Target, ribosome-recycling factor from Roseobacter denitrificans: MSEDFMLDTDDIERRMDGAISSLKTEFASLRTGRASASMLEPVMVDAYGQRTPINQVGTVNVPEPRMVTINVWDKGLVGKVEKAIRESGLGINPQLNGTIIMLPIPELNEERRRELSKVAGQYAEHARVSIRNIRRDGMDQIKKAKADGLSEDDQKLWEGEVQEITDRYIKGIDDQLATKQAEIMQV

Starting design, a 93-residue minibinder: SEEERSRLIRLMAENLKRTRHILKAMFKRGLISRKEAKAGFKRLIDIYQAFMEALEEGDLERARELVEEARRFLIEKAAEYARKAREHGLPIQ

Predicted structure:
């Protein structure tokens, strides 16, 4: 019955959380020129006849902001680890020193930083569009309930709920974008 | 200041989210009626709308008062939830 209508705001929030998760993934894909151990996570080494993550064949350290090092435990694997990194598409030129592989991370120039900042803005706008689509779906559910007898007071209540949730997620996107753009331009 | 404005926005969002969660939990557990739940949601929306108006007008003192009002409502509903759950022999989430 329409008087028993109660908008599923948990579903709305869950769907909007999905947009935030996608945004976080897109931001993580942007190369910022800062060294991190996580940049090697997709790199697989042919070790002992198996494709093996680097952190299972050596110790990964970040001793400096633009340097990653790998202390390879098995001396016989150093060449294979170096090859895997060289072929990884990360644009890194490994330098060997015994069992330690040094990965100098090139600094981005200011023009590239501005380009990445613009791409981050585009990703944030994609997320905002997703949020607005979810908002529209919620408003359409309320409109349908109104046509089925939902009171004007209850309509205003649920529309207020949808709008408050939307505002919160848009603010979250704006904050994440500002943080990412500061991170990009800082280095 | 922009730092104070941003802080107030964060605090308001946290207060509203937590209070909405409590109201939904009490309703789903049968501890409050649908009418009581709707009244709670309406108060949250009224507080939020007044808060956004205060920010638009640059009235940070009023915005702070509204954040405090949301916080008091959160505490009130949390205490009500704890009391009613205890009366019904239910655990608190």
């Amino acid at each position: 019955m329409s008087e028993d209508f109660m908008l599923d705001t948990d579903d709305i929030e869950r769907r909007m959380d999905g947009a935030i998760s996608s945004l976080k993934t897109e931001f993580a894909s942007l190369r910022t020129g800062r060294a991190s151990a996580s940049m090697l996570e997709p790199v697989m080494v042919d070790a002992y006849g198996q494709r093996t993550p680097i952190n299972q064949v050596g110790t990964v350290n970040v001793p400096e902001p633009r340097m990653v090092t790998i202390n390879v435990w098995d001396k016989g694997l150093v060449g294979k680890v170096e090859k895997a990194i060289r072929e990884s598409g990360l644009g890194i030129n490994p330098q060997l020193n015994g069992t330690i592989i040094m990965l100098p991370i090139p600094e981005l120039n200011e023009e590239r930083r501005r380009e990445l900042s613009k791409v981050a803005g585009q990703y944030a706008e994609h997320a905002r569009v997703s949020i607005r689509n979810i908002r529209r779906d919620g408003m359409d559910q309320i409109k349908k309930a109104k046509a089925d007898g939902l009171s004007e007071d209850d309509q205003k209540l649920w529309e207020g709920e949808v709008q408050e949730i939307t505002d919160r997620y848009i603010k979250g996107i704006d904050d994440q974008l500002a943080t990412k753009q500061a991170e990009i331009m800082q280095v | 200041s922009e730092e104070e404005r941003s802080r107030l926005i964060r605090l308001m969002a946290e207060n509203l989210k937590r209070t909405r969660h409590i109201l939904k939990a009490m309703f789903k557990r049968g501890l409050i009626s649908r009418k009581e739940a709707k009244a709670g949601f309406k108060r949250l929306i009224d507080i939020y709308q007044a808060f956004m108006e205060a920010l638009e007008e640059g009235d940070l003192e009023r915005a702070r008062e509204l954040v405090e009002e949301a916080r008091r409502f959160l505490i009130e509903k949390a205490a009500e939830y704890a009391r009613k759950a205890r009366e019904h022999g239910l655990p608190i989430q």

The site was largely helical and rich in acidic residues. It comprised the target's N-terminal segment, including D4, M6, T9 and D10, and a helical stretch from D153 to D175. Helices 1 and 2 of the binder lay against both parts. Binding was never measured, and all structures and outcomes here were computed. Each mutant was made from, and compared with, the best design up to that point, called the reference.

For the I45→T mutant, binding was expected to be weaker than that of the starting design. In binder helix 2, I45 had rested against target G160 and E161, where the glycine presumably left room for a bulky nonpolar group. The mutant could not be placed on the target with confidence, so its contacts offered no explanation. I45 was retained.

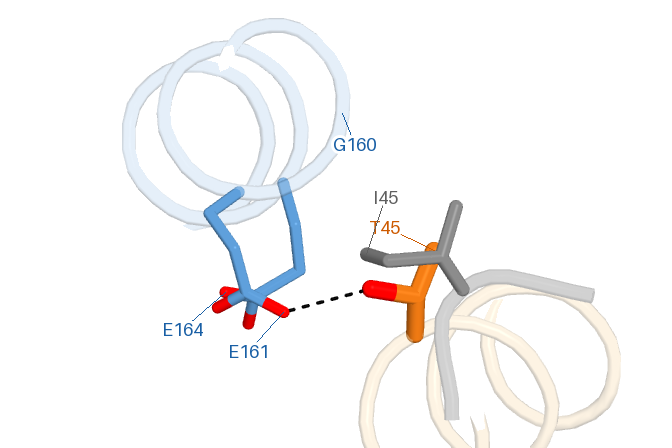
The I45→T change beside target G160, E161 and E164, with the old side chain in gray, the new one in orange and target residues in blue. Here and below, any dashes link polar atoms that lie close in one sampled model; only those that persist from model to model count as bonds in the text.

With K42→R in place, predicted binding rose sharply. The lysine in helix 2 had only grazed target L157, whereas the arginine lay against it and formed a salt bridge with target D154. Binder K38 also gained contact with target W158, while binder F41 lost target M6. Arginine's longer reach may have helped in this setting, and the mutant became the reference.

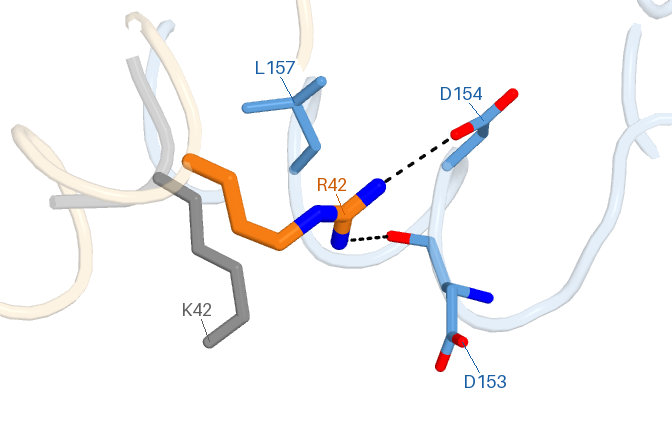
The K42→R change with target D153, D154 and L157.

R10→N/K24→N was predicted to bind more strongly than the reference. Both positions lay in helix 1. R10 had no steady partner, and N10 only brushed target K171. N24 kept the lysine's hydrogen bond to target T9 and its packing against D10, and added a hydrogen bond to D10, as an amide can with a carboxylate. Binder I9, K17 and R20 gained packing against target K171, R168 and T9, respectively. Neither change could be credited alone, and both were carried forward.

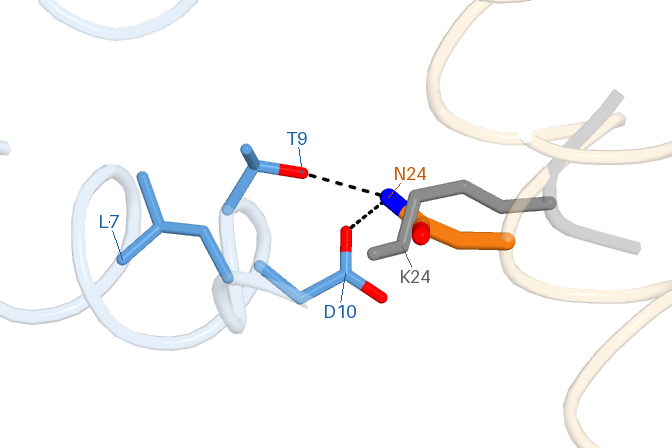
The K24→N change with target L7, T9 and D10.

When Y48→M was made, modelled recognition of the target deteriorated greatly. In helix 2, the tyrosine had packed against target E164 and hydrogen-bonded to D167. Methionine kept the packing but had no hydroxyl to offer the aspartate. The packing just gained by binder I9, K17 and R20 also disappeared, although helix 2 made new contacts with target M6 and D154. Y48 was kept.

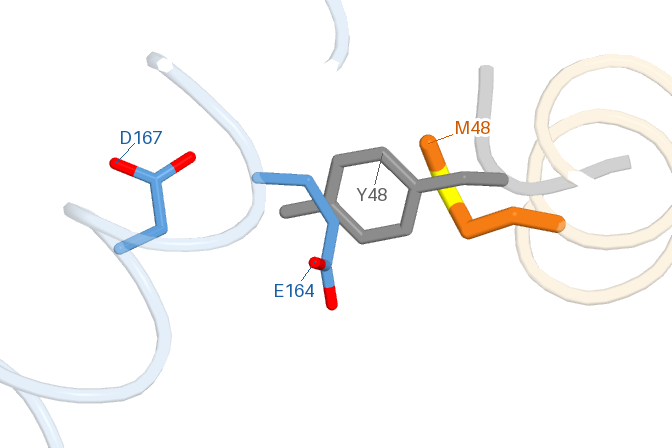
The Y48→M change with target E164 and D167.

For the Y48→R mutant, binding was expected to be far weaker than that of the reference. Arginine still lay against target E164 and formed salt bridges with both E164 and D167. Contacts shifted elsewhere, and the losses included the salt bridge from binder K28 to target D10. Complementary charge apparently could not replace a rigid ring tipped with a hydroxyl, and the reference stood.

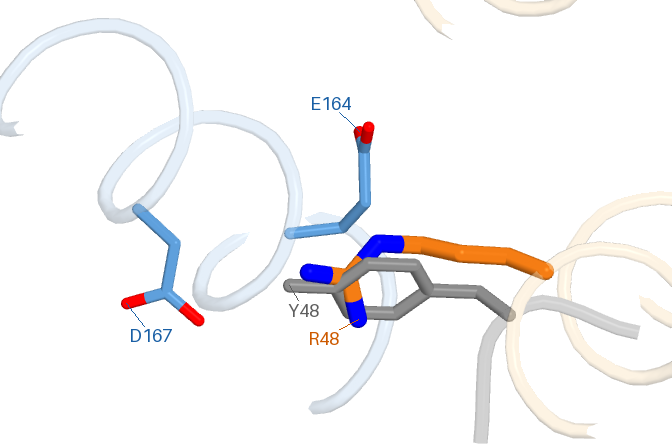
The Y48→R change with target E164 and D167.

With R34→K/Y48→H in place, predicted binding fell steeply. In helix 2, K34 preserved the arginine's hydrogen bond to the backbone of target D4 and its packing against D4 and M6, and added a salt bridge to D4. The shorter ring of H48 touched target E164 but made no hydrogen bond to D167. The other mutants at position 48 made histidine the likelier cause, but the changes were not separated. Neither was kept.

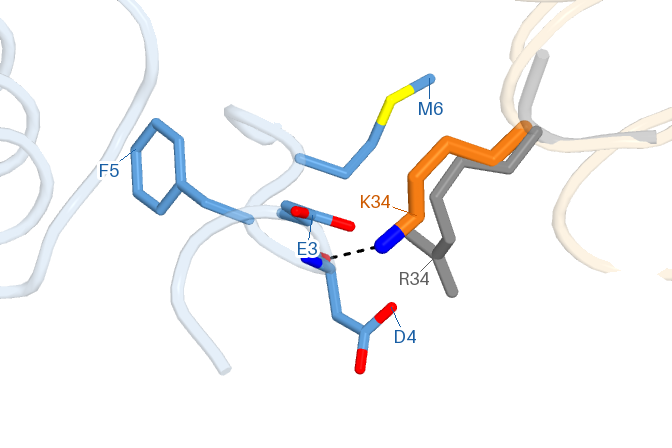
The R34→K change with target E3, D4, F5 and M6.

Against the reference, A13→R was computed to bind more weakly. The alanine in helix 1 had sat against target R168. Arginine did the same without finding a new partner, and binder I9 lost contact with target K171. A positive charge was plausibly unwelcome beside these basic target residues, and alanine stayed.

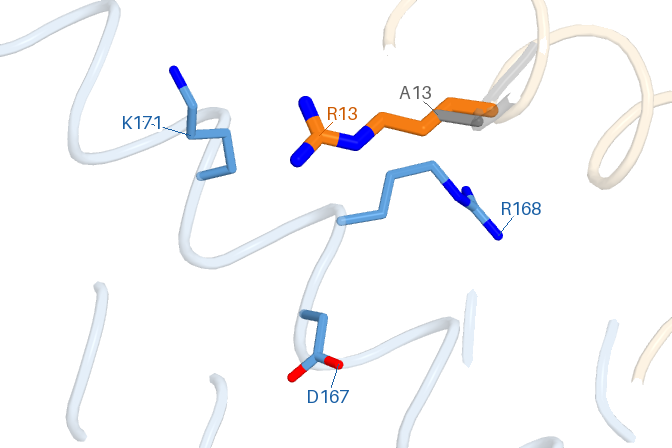
The A13→R change with target D167, R168 and K171.

When A37→Q was made, predicted recognition deteriorated. In helix 2, glutamine packed against target M6, which alanine had scarcely reached, and binder S6 gained a hydrogen bond to target K171. However, binder F27 lost its own contact with M6, and binder K28 lost a salt bridge to target D8. The larger polar residue may have displaced a better nonpolar partner for the methionine. The change was dropped.

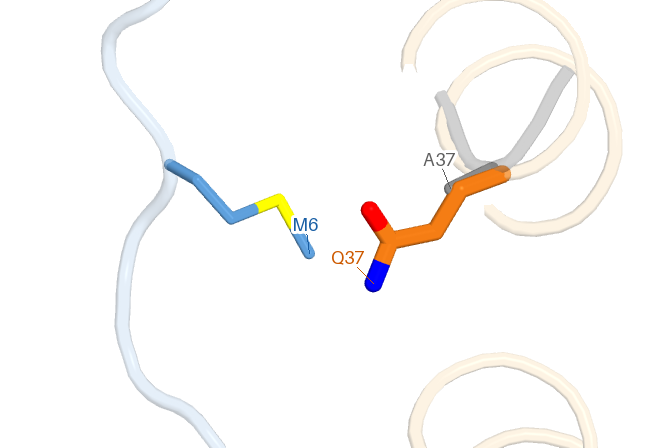
The A37→Q change with target M6.

For the A13→E mutant, weaker binding was expected than for the reference. Glutamate kept alanine's contact with target R168 and added packing and a salt bridge with K171, to which binder N10 now hydrogen-bonded. These gains did not explain the result. Since both charges had fared poorly at position 13, the cost of partly burying a charged group was one possible reason. The reference was unchanged.

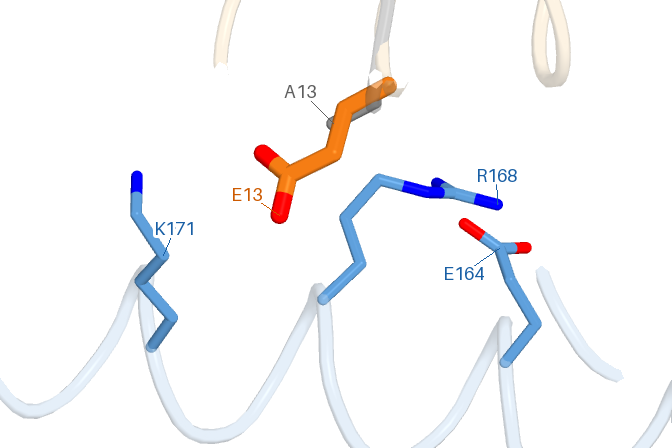
The A13→E change with target E164, R168 and K171.

With R34→Q/I45→R in place, modelled binding fell sharply. Q34 reproduced the arginine's contacts with target D4 and M6. R45 left the isoleucine's seat on target G160 and E161 and lay against L157 instead. Helix 1 contacts also rearranged, with binder N24 losing its hydrogen bond to target D10. Loss of the compact nonpolar fit at position 45 seemed the likelier cause, though it was not isolated. Both changes were discarded.

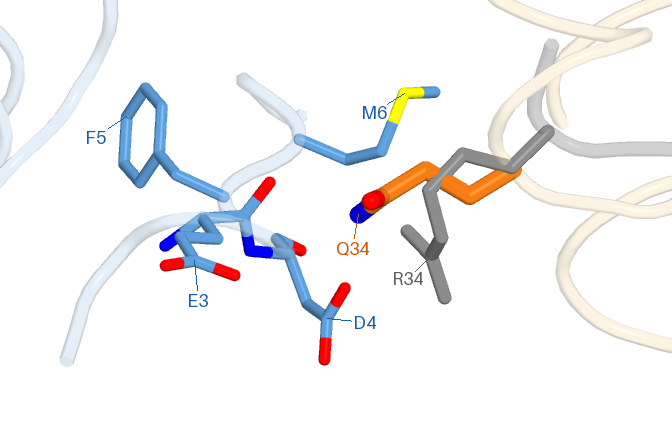
The R34→Q change with target E3, D4, F5 and M6.

Against the reference, A13→F was predicted to bind more strongly. Where alanine had touched only target R168, the ring spread across D167, R168 and K171. Binder S6 and N10 gained hydrogen bonds to target K171, and N10 another to target D175, although the salt bridge from binder K28 to target D8 was lost. Phenylalanine probably covered the aliphatic stems of the target side chains without the charge that arginine or glutamate had brought. This mutant became the reference.

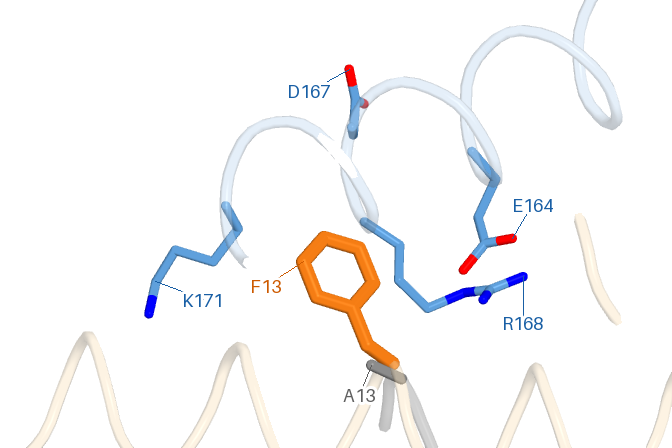
The A13→F change with target E164, D167, R168 and K171.

When R42→K was made, predicted recognition continued essentially unaltered. The restored lysine lost the salt bridge to target D154 and again only skimmed L157. The contacts did not explain why this cost so little when the opposite change had helped so much. The intervening changes in helix 1 may have reduced the dependence on this position. R42 remained in the reference.

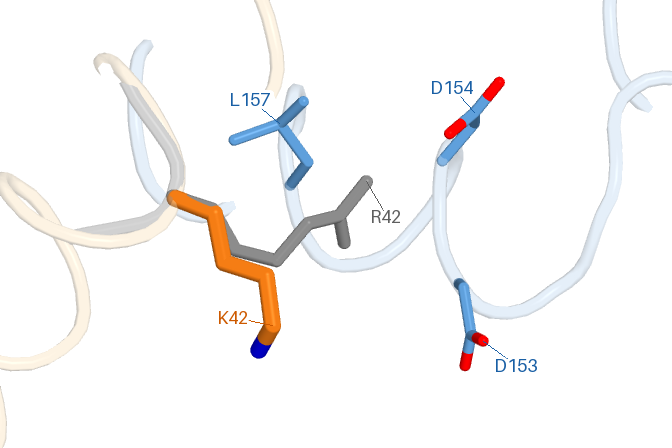
The R42→K change with target D153, D154 and L157.

For the K38→Y mutant, binding was expected to be on par with that of the reference. In helix 2, lysine had packed against target M6, L157 and W158 and formed a salt bridge with D154. Tyrosine touched all of these and exchanged the salt bridge for hydrogen bonds to target W158 and the backbone of F5. Binder R34 moved its hydrogen bond from the backbone of target D4 to that of E3, and binder N10 lost target D175. Gains and losses appeared to cancel, and K38 was retained.

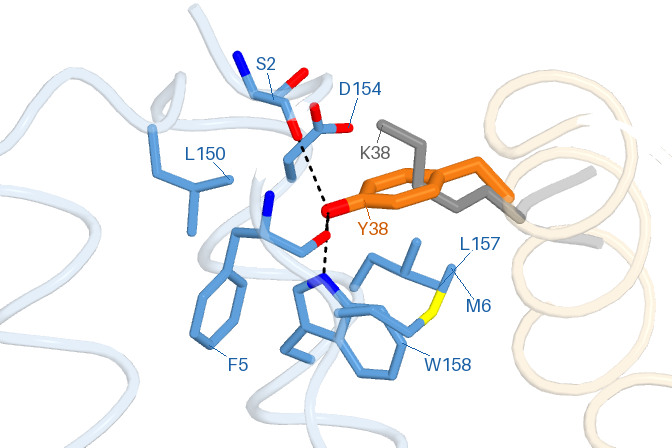
The K38→Y change with target residues including F5, M6, D154, L157 and W158.

With S6→E in place, computed binding stayed about level. Near the start of helix 1, the serine's hydrogen bond to target K171 gave way to a salt bridge. The glutamate also came close to the like charge of target D175, which lost its hydrogen bond from binder N10. Repulsion may have offset the attraction, and S6 was kept.

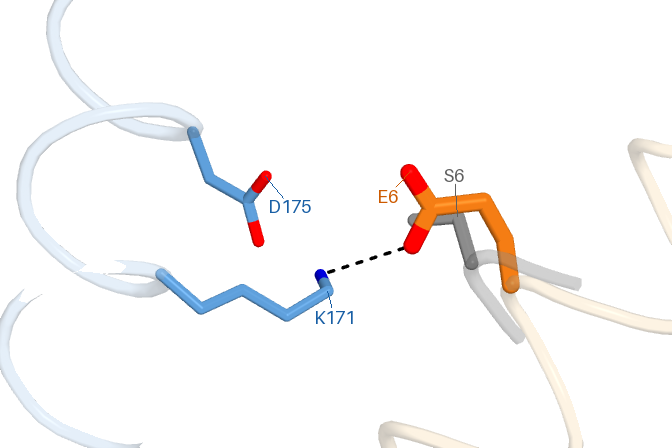
The S6→E change with target K171 and D175.

N24→R and the reference were predicted to be roughly equivalent. Arginine kept the hydrogen bond to target T9 and the packing against D10, formed salt bridges with D8 and D10, and hydrogen-bonded to the backbone of L7. Binder R20 lost its contact with target T9. The added polar contacts may only have repaid the cost of ordering and desolvating a long, charged side chain. N24 stayed.

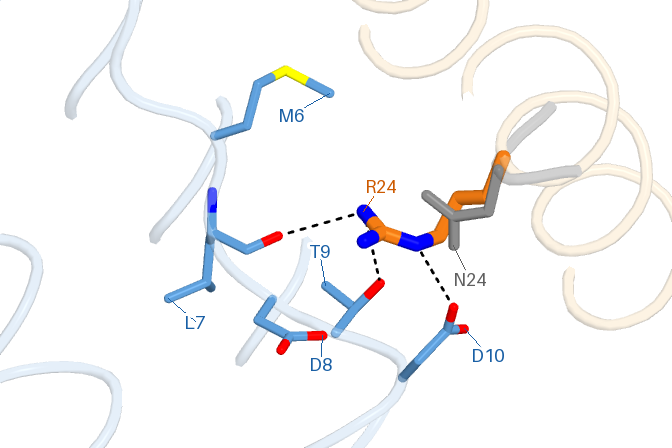
The N24→R change with target M6, L7, D8, T9 and D10.

When F41→Y was made, modelled recognition remained much the same. In helix 2, tyrosine kept the phenylalanine's packing against target W158 and E161 and also reached L157, while binder H21 gained contact with target E13. The hydroxyl formed no hydrogen bond to the target, suggesting that the shared ring was what mattered. The change was not adopted.

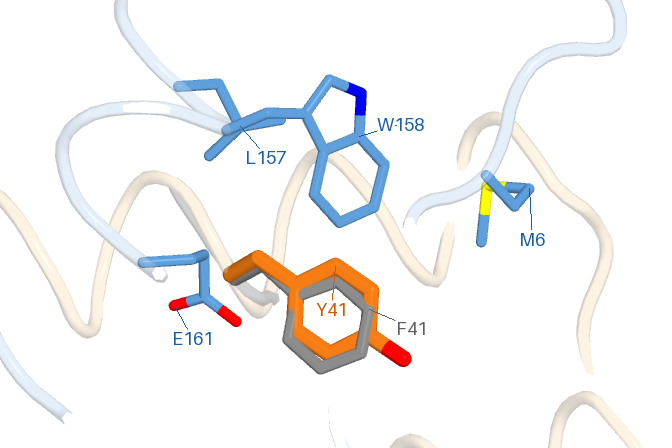
The F41→Y change with target M6, L157, W158 and E161.

The best design overall carried R10→N/A13→F/K24→N/K42→R and was predicted to bind far more strongly than the starting design.

Its sequence was: SEEERSRLINLMFENLKRTRHILNAMFKRGLISRKEAKAGFRRLIDIYQAFMEALEEGDLERARELVEEARRFLIEKAAEYARKAREHGLPIQ

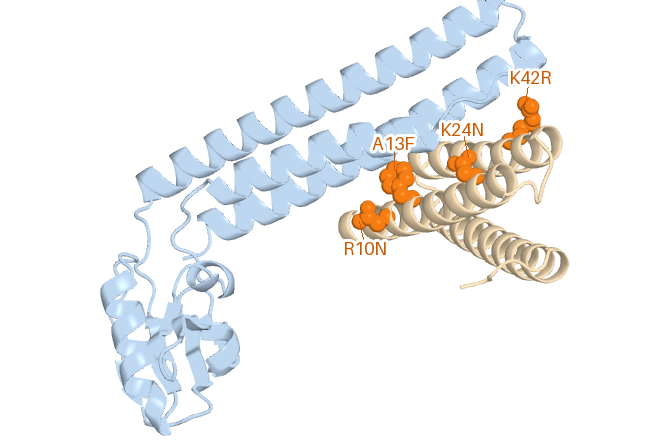
The whole final complex, with the target in pale blue, the binder in pale orange and side chains that differ from the start as orange spheres.

Taken together, the predictions favored a binder that set uncharged, well-fitting side chains against this highly charged target. The clearest preferences were phenylalanine at position 13 over target D167, R168 and K171, isoleucine at 45 over target G160 and E161, and tyrosine at 48, hydrogen-bonded to target D167. Either phenylalanine or tyrosine served at 41, against target W158.

Around these, the favored design paired basic residues with target acids: R20 with E161 and E164, K28 with D10, and K38 and R42 with D154, although binder positions 20 and 28 were never varied. Asparagines at 10 and 24 were favored as a pair, and arginine at 42 helped greatly in the starting design but mattered little later. Positions 6, 24 and 38 tolerated glutamate, arginine and tyrosine, respectively. The predictions disfavored either charge at 13, glutamine at 37, threonine and probably arginine at 45, and methionine, arginine and probably histidine at 48. An added salt bridge was not by itself a reliable sign of stronger predicted binding.